# Nanobody variants against a Flavobacteriales dehydratase

The target is a putative pterin-4-alpha-carbinolamine dehydratase from Flavobacteriales.

Target sequence: MRKKLDDSQIIESLSRLTLDWVLEDGFLKKSFKFKNFDNAIKFIKKVSVKCEEINHHPKWTNIYNTIDIELNTHDINGISELDFKLSEYMNITYNEVESD

Starting nanobody, numbered sequentially along its chain: QLQLVESGGGLVQAGGSLRLSCTASGFGNVLGWFRQGPGKEREFVASIFKGVPERYYADSVKGRFTISRDNAKNTLYLQMNSLKSEDTAVYYCATSKSLQTRVRELETFDYWGKGTRVTVSS

A model of the two together, with the target as the first chain:
């Protein structure tokens, strides 16, 4: 069962992320900007595989070369370690995609 | 819509003390004090998270200034001791809606008060 993190735990987890995210309105949020649309789609394809693997899916919006991400753990009405696992995977994937 | 109002500024002799207050209709997740000296850019002074006890200070004020809050009164404080002429500035209260780790940066803060003037005479 996933555990809801408190503010202290959230701050600690935020500090460990390789790219900055924020918690706002109950969601862990980040906006990614890519060189072009192809890289944005490449990011989505790579991240979607991980989402299926861990059975955890973001709210995300893609407009051209920008992807806005919102993460939470709905069944606990909060943020869990799984949200941070996915956010860090997204950070790594972003750096990988944008280095090509 | 957050409204922040600073008070407690004034003229004080070097070595003296002053306590600034900031009252708000509500605070976001990060609360802070910044200042702008004559001819200078606005700079970080101190910040605190709403829900945890960690406090952050600029090196220039560490050991002399203390940030604190009173949850019951929705008030943020800055206790300023051992004041120096270089502390002369307009002091601003600020808050951010989001919880994040960039708690020293101007860009983090969404809402700002109008400021209160502190003048430290030699």
């Amino acid at each position: 069962m996933r555990k809801k993190l408190d503010d202290s735990q959230i701050i600690e987890s935020l500090s460990r992320l390789t790219l900055d995210w924020v918690l706002e309105d109950g969601f862990l949020k980040k906006s990614f900007k890519f060189k072009n649309f192809d890289n944005a789609i490449k990011f989505i394809k790579k991240v979607s595989v991980k989402c299926e693997e861990i059975n955890h899916h973001p709210k995300w919006t893609n407009i051209y070369n920008t992807i806005d991400i919102e993460l939470n753990t709905h069944d606990i009405n909060g943020i869990s370690e799984l949200d941070f696992k996915l956010s860090e995977y997204m950070n790594i994937t972003y750096n990988e995609v944008e280095s090509d | 819509q957050l409204q922040l109002v600073e008070s407690g500024g004034g003229l004080v002799q070097a070595g003296g003390s002053l306590r600034l207050s900031c009252t708000a209709s509500g605070f976001g997740n990060v609360l802070g004090w910044f200042r702008q000296g004559p001819g200078k850019e606005r700079e970080f002074v101190a910040s605190i998270f709403k829900g945890v006890p960690e406090r952050y200070y600029a090196d220039s004020v560490k050991g002399r200034f203390t940030i604190s809050r009173d949850n019951a009164k929705n008030t943020l404080y800055l206790q300023m001791n051992s004041l120096k002429s270089e502390d002369t500035a307009v002091y601003y209260c600020a808050t951010s809606k989001s919880l994040q780790t960039r708690v020293r940066e101007l860009e983090t803060f969404d809402y700002w008060g109008k400021g209160t003037r502190v003048t430290v005479s030699s």

All structures and outcomes here are inferred from computational predictions, not measured.

Round 1. L99V, in the binder's CDR3 loop, ranks far lower than the starting design, which remains the template. Leu99 nestles against the target's Asp7, Ile10, Ile11 and Leu23, and its backbone hydrogen-bonds to that of Leu23. With valine, no reliable complex is predicted. Shorter and branched close to the backbone, valine probably cannot fill this space between helix and strand.

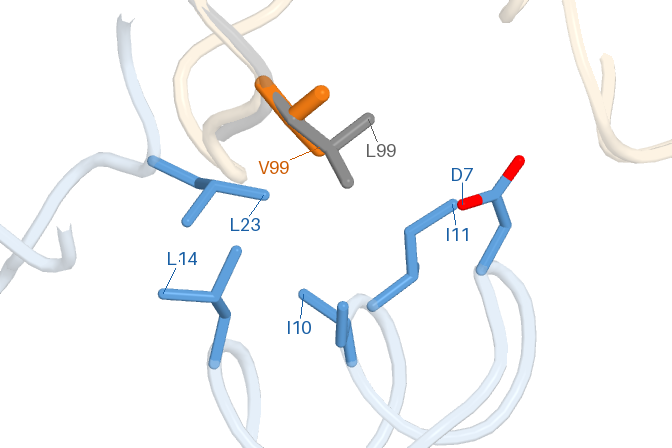
L99V beside target Asp7, Ile10, Ile11, Leu14 and Leu23, with the old side chain gray, the new one orange and target residues blue. Throughout, dashed lines are the polar contacts of just the one model drawn; only those that persist from model to model count as bonds in the text.

Round 2. With L99W, predicted affinity falls sharply. Tryptophan is hydrophobic too, yet the binder's placement becomes uncertain. The double ring is likely too bulky for the spot leucine occupies between the target's Ile10, Ile11 and Leu23.

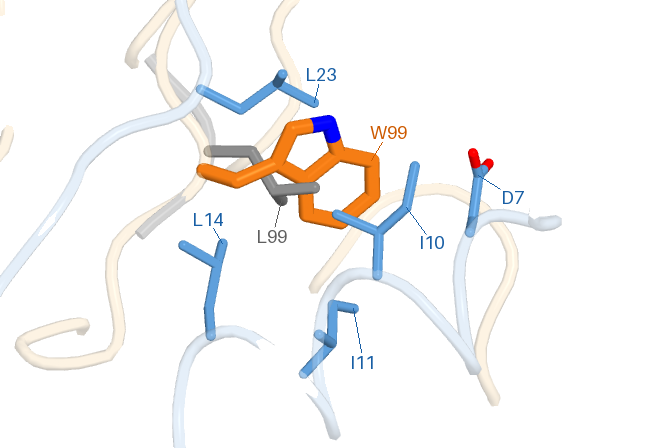
L99W with target Asp7, Ile10, Ile11, Leu14 and Leu23.

Round 3. The replacement S98E ranks far below the template. Binder Ser98 lies against Val22 and Glu24 on the target's strand, whereas the variant has no dependable binding mode. Glutamate adds length and brings a negative charge near Glu24, so crowding and repulsion are both plausible causes.

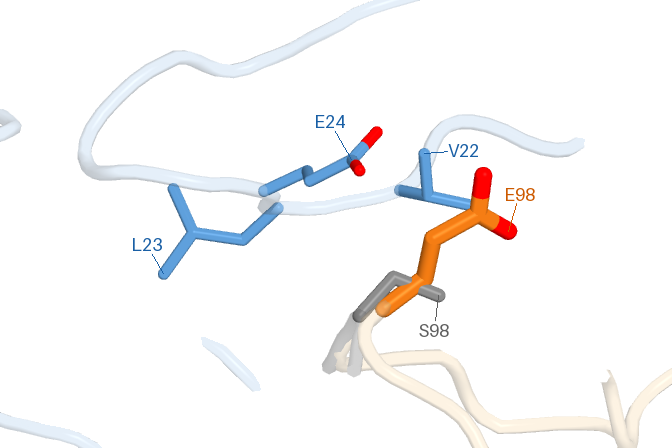
S98E beside target Val22, Leu23 and Glu24.

Round 4. Predicted affinity falls steeply with L99F. The model cannot settle on a complex, so the ring's contacts are unknown. Phenylalanine is smaller than tryptophan but still flat and rigid, which suggests that the target's aliphatic patch around Ile10 and Leu23 selects for shape as well as hydrophobicity.

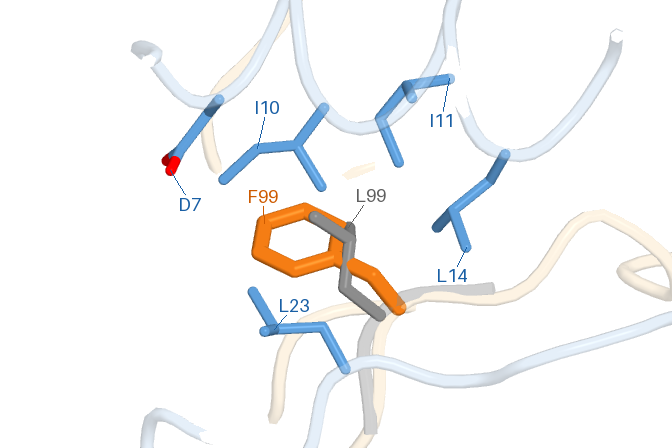
L99F among target Asp7, Ile10, Ile11, Leu14 and Leu23.

Round 5. F49T, in CDR2, ranks much lower. The binder's Phe49 rests on Ile11 of the target's helix, and with threonine the docking is unreliable. A short, partly polar side chain probably cannot reach and cover that isoleucine as the ring does.

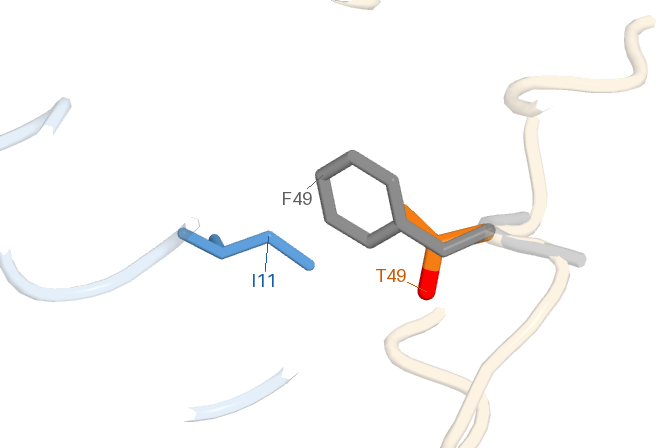
F49T superimposed on the template's pose, next to target Ile11.

Round 6. K97H brings a large fall in predicted affinity. Binder Lys97 only grazes the target's Glu24, so the contacts do little to explain why the variant lacks a convincing complex. Histidine is shorter and mostly neutral, and may give up a longer-range attraction to that acid.

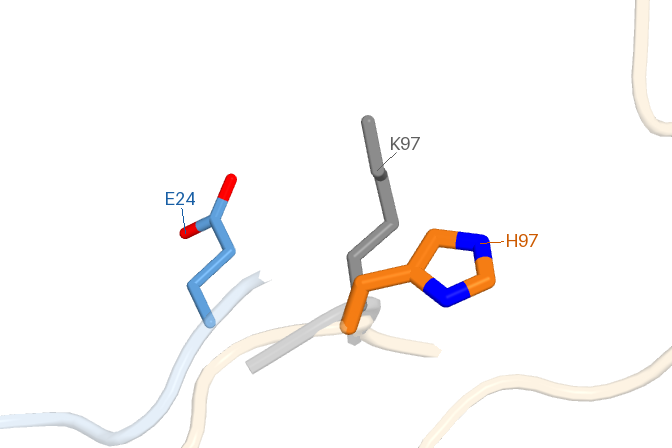
K97H laid onto the template's pose, near target Glu24.

Round 7. The T101Q variant ranks far lower. In CDR3, Thr101 sits against the target's helical residues Leu14 and Ser15, while glutamine leaves the binding geometry in doubt. Its longer, more flexible polar side chain may fit poorly where compact threonine can offer both a methyl and a hydroxyl.

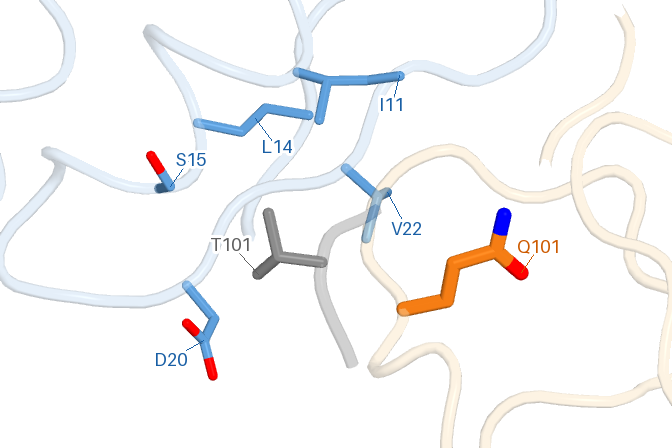
T101Q on the template's pose, with target Ile11, Leu14, Ser15, Asp20 and Val22.

Round 8. With S98F, predicted affinity again falls a long way. Serine's fit against the target's Val22 and Glu24 gives way to an uncertain interface. Since uncharged phenylalanine fares badly as glutamate does, charge alone is unlikely to explain this position, and room beside the strand may be limited.

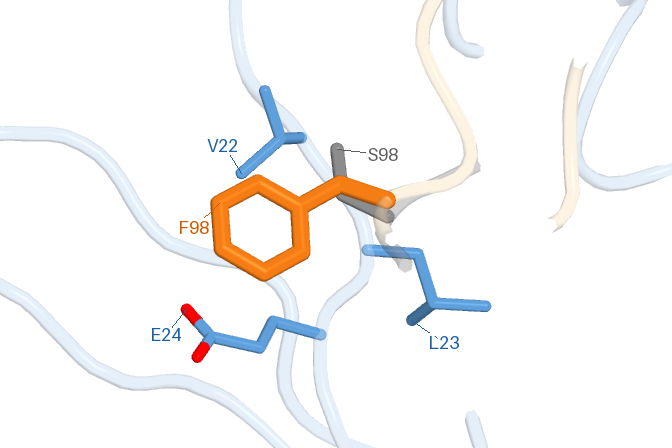
S98F next to target Val22, Leu23 and Glu24.

Round 9. F49Y ranks higher and becomes the template. Binder Tyr49 covers the target's Ile11 just as phenylalanine does, keeping an aromatic face on a hydrophobic side chain. The added hydroxyl has no evident target partner, so this residue's contacts do not account for the gain.

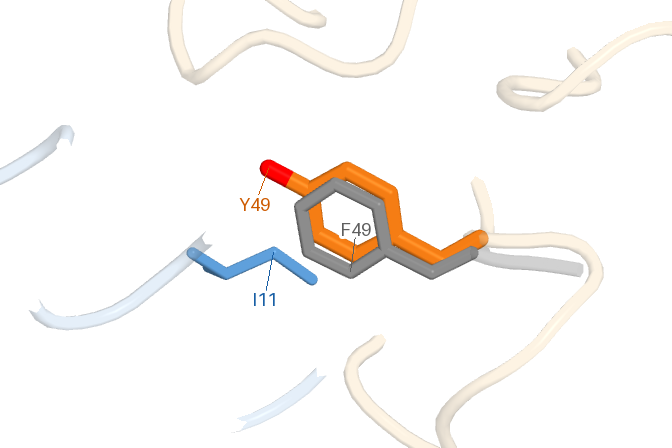
F49Y beside target Ile11.

Round 10. L99N ranks far below the new template. Asparagine is close to leucine in size, but yields no trustworthy complex. Burying its polar amide among the target's Ile10, Ile11 and Leu23 would probably cost hydrogen bonds to water with little in return.

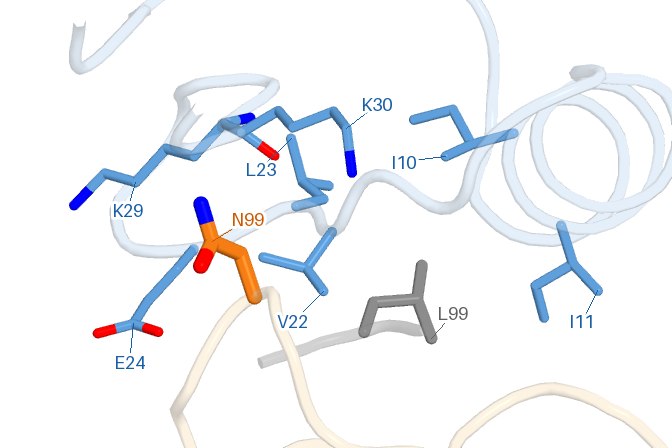
L99N overlaid on the template's pose, with target residues including Ile10, Ile11, Val22, Leu23 and Glu24.

Round 11. Predicted affinity falls heavily with R102G. In this template, binder Arg102 forms a salt bridge with Asp20 in a target loop, and the glycine variant cannot be placed with confidence. Glycine removes the charge and side-chain packing and may also loosen CDR3, any of which could contribute.

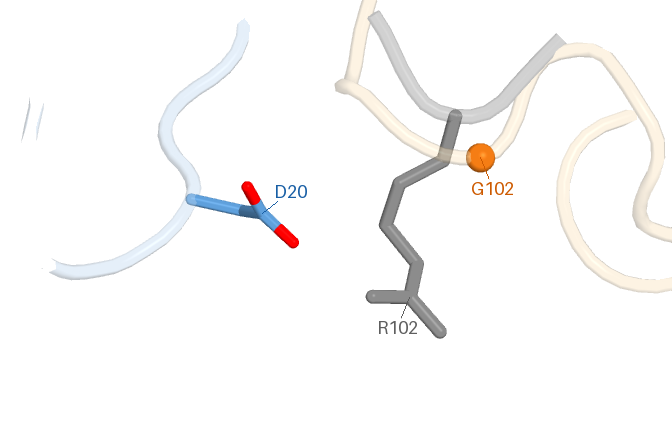
R102G mapped onto the template's pose, near target Asp20.

Round 12. Y49R ranks much lower. Tyrosine's ring on the target's Ile11 is exchanged for a flexible, charged chain, and no clear binding mode emerges. Together with the threonine result, this suggests that binder position 49 needs an aromatic surface and that reach alone is insufficient.

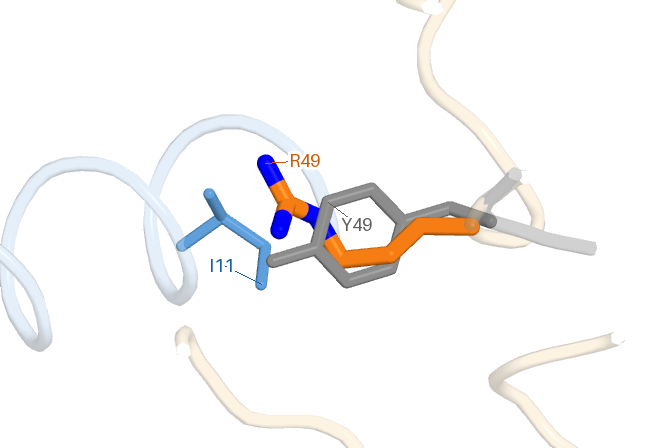
Y49R with target Ile11.

Round 13. With G51S in CDR2, predicted affinity rises, and the replacement joins F49Y in the template. Binder Gly51 hardly meets the target's Asp7, whereas Ser51 lies against it and forms a hydrogen bond. A small hydroxyl-bearing residue suits a nearby carboxylate, and the new bond is the likely source of the gain.

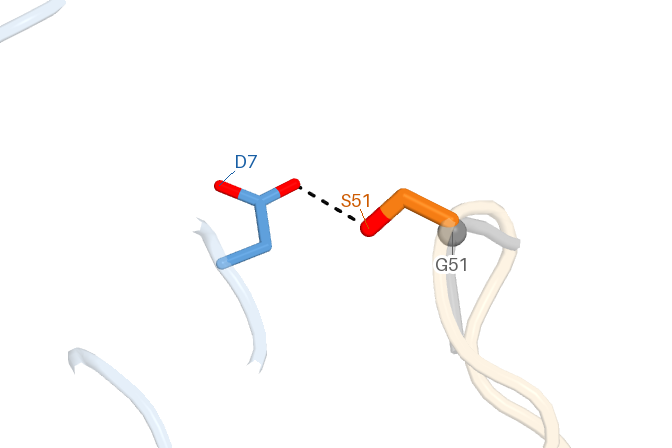
G51S beside target Asp7.

Round 14. V52Y ranks far lower than the template. Binder Val52 fits against Asp7, Ser8 and Ile11 on the target's helix. Tyrosine keeps Ser8 and Ile11 but loses Asp7, and the hydrogen bond from binder Ser51 to Asp7 disappears too. The large ring seems to displace this part of CDR2, showing how a replacement can undo a neighbor's interaction.

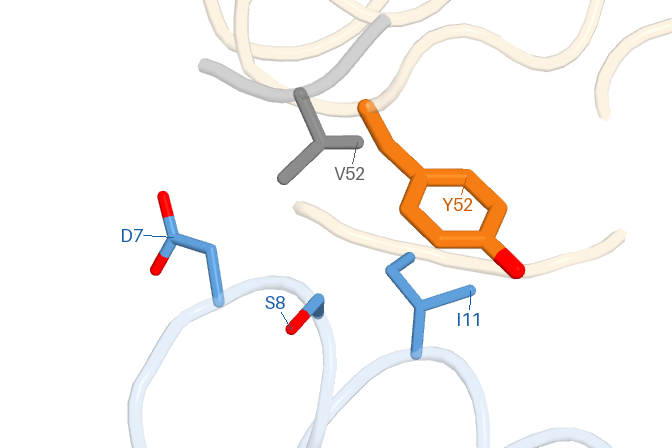
V52Y with target Asp7, Ser8 and Ile11.

Round 15. Predicted affinity rises with V30I, which is carried forward with F49Y and G51S. Neither valine nor isoleucine at this CDR1 position touches the target consistently, and the salt bridge from binder Arg102 to target Asp20 is lost. The contacts therefore leave the gain unexplained, though the extra carbon might alter packing within the nanobody.

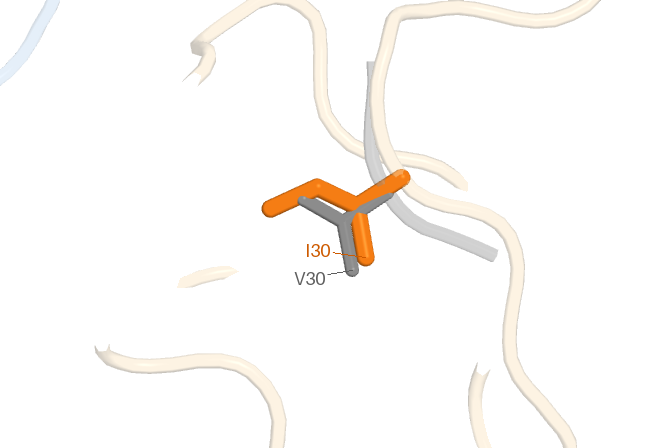
V30I, with no target residue close enough to be drawn.

Round 16. S98R ranks lower and is not kept. Binder Ser98 now touches the target's Glu24, while arginine also reaches Val22, and the bridge from binder Arg102 to target Asp20 returns. Added contacts thus need not improve a design. Arginine's flexibility and positive charge may let it fit near Glu24, but its size probably still carries a cost.

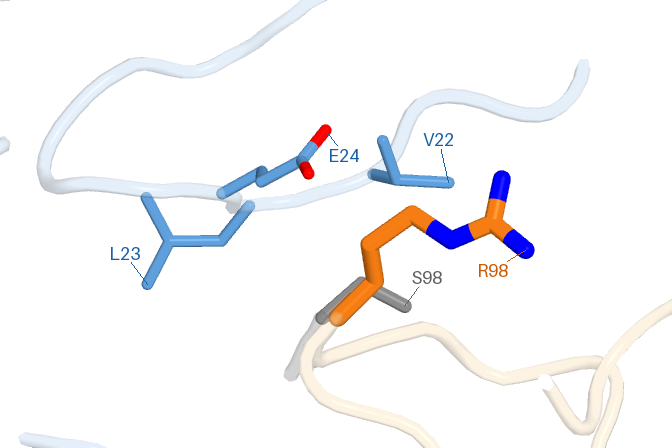
S98R alongside target Val22, Leu23 and Glu24.

Round 17. R55T leaves predicted affinity essentially unchanged, and the template keeps Arg55. Neither side chain makes lasting contact with the target from this site at the end of CDR2, which is consistent with its tolerating a change in both size and charge.

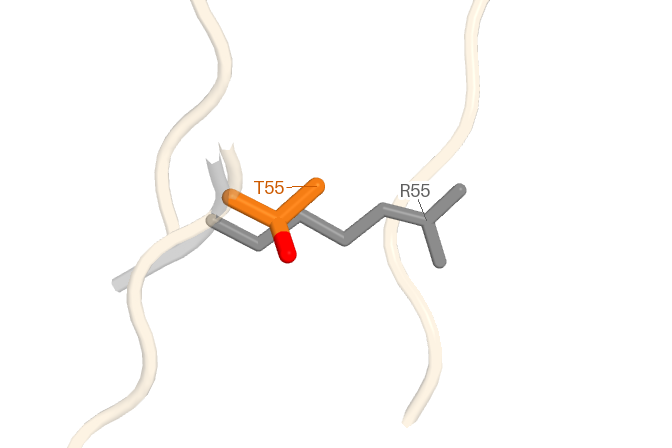
R55T, with no target residue near enough to be shown.

The best design overall is F49Y/G51S/V30I, which ranks far higher than the start and has a confidently predicted interface.

Final sequence: QLQLVESGGGLVQAGGSLRLSCTASGFGNILGWFRQGPGKEREFVASIYKSVPERYYADSVKGRFTISRDNAKNTLYLQMNSLKSEDTAVYYCATSKSLQTRVRELETFDYWGKGTRVTVSS

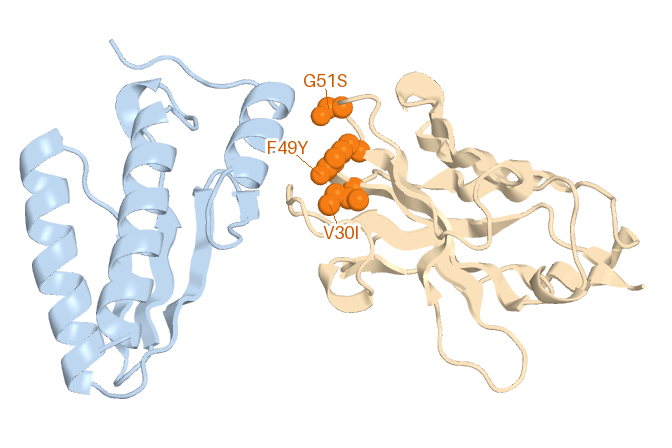
The whole final complex, with the target pale blue, the binder pale orange and the side chains changed by F49Y/G51S/V30I as orange spheres.

The predictions favor a binder that closely fits both the target's helix from Asp7 to Ser15 and its strand from Val22 to Glu24. Binder Leu99 links the two, combining hydrophobic packing with a backbone hydrogen bond to target Leu23, and is preferred to every smaller, aromatic or polar alternative tried. In CDR2, the favored pattern is an aromatic residue at 49, preferably tyrosine, over target Ile11, a small hydrogen-bond donor at 51 for Asp7, and a compact hydrophobic residue at 52 against Ser8 and Ile11.

Elsewhere in CDR3, the predictions favor a small serine at 98 and a compact threonine at 101. They also favor Lys97, which forms a salt bridge with target Glu24 in the final model. Binder Gln100 rests on target Val22 but is never varied, and Arg102 is preferred to glycine even though its salt bridge appears dispensable. Away from the interface, isoleucine is favored over valine at binder position 30. The changes to avoid, by these predictions, are extra bulk at 52, 98 or 101, loss of the ring at 49, loss of the long basic side chains at 97 and 102, and departures from leucine at 99.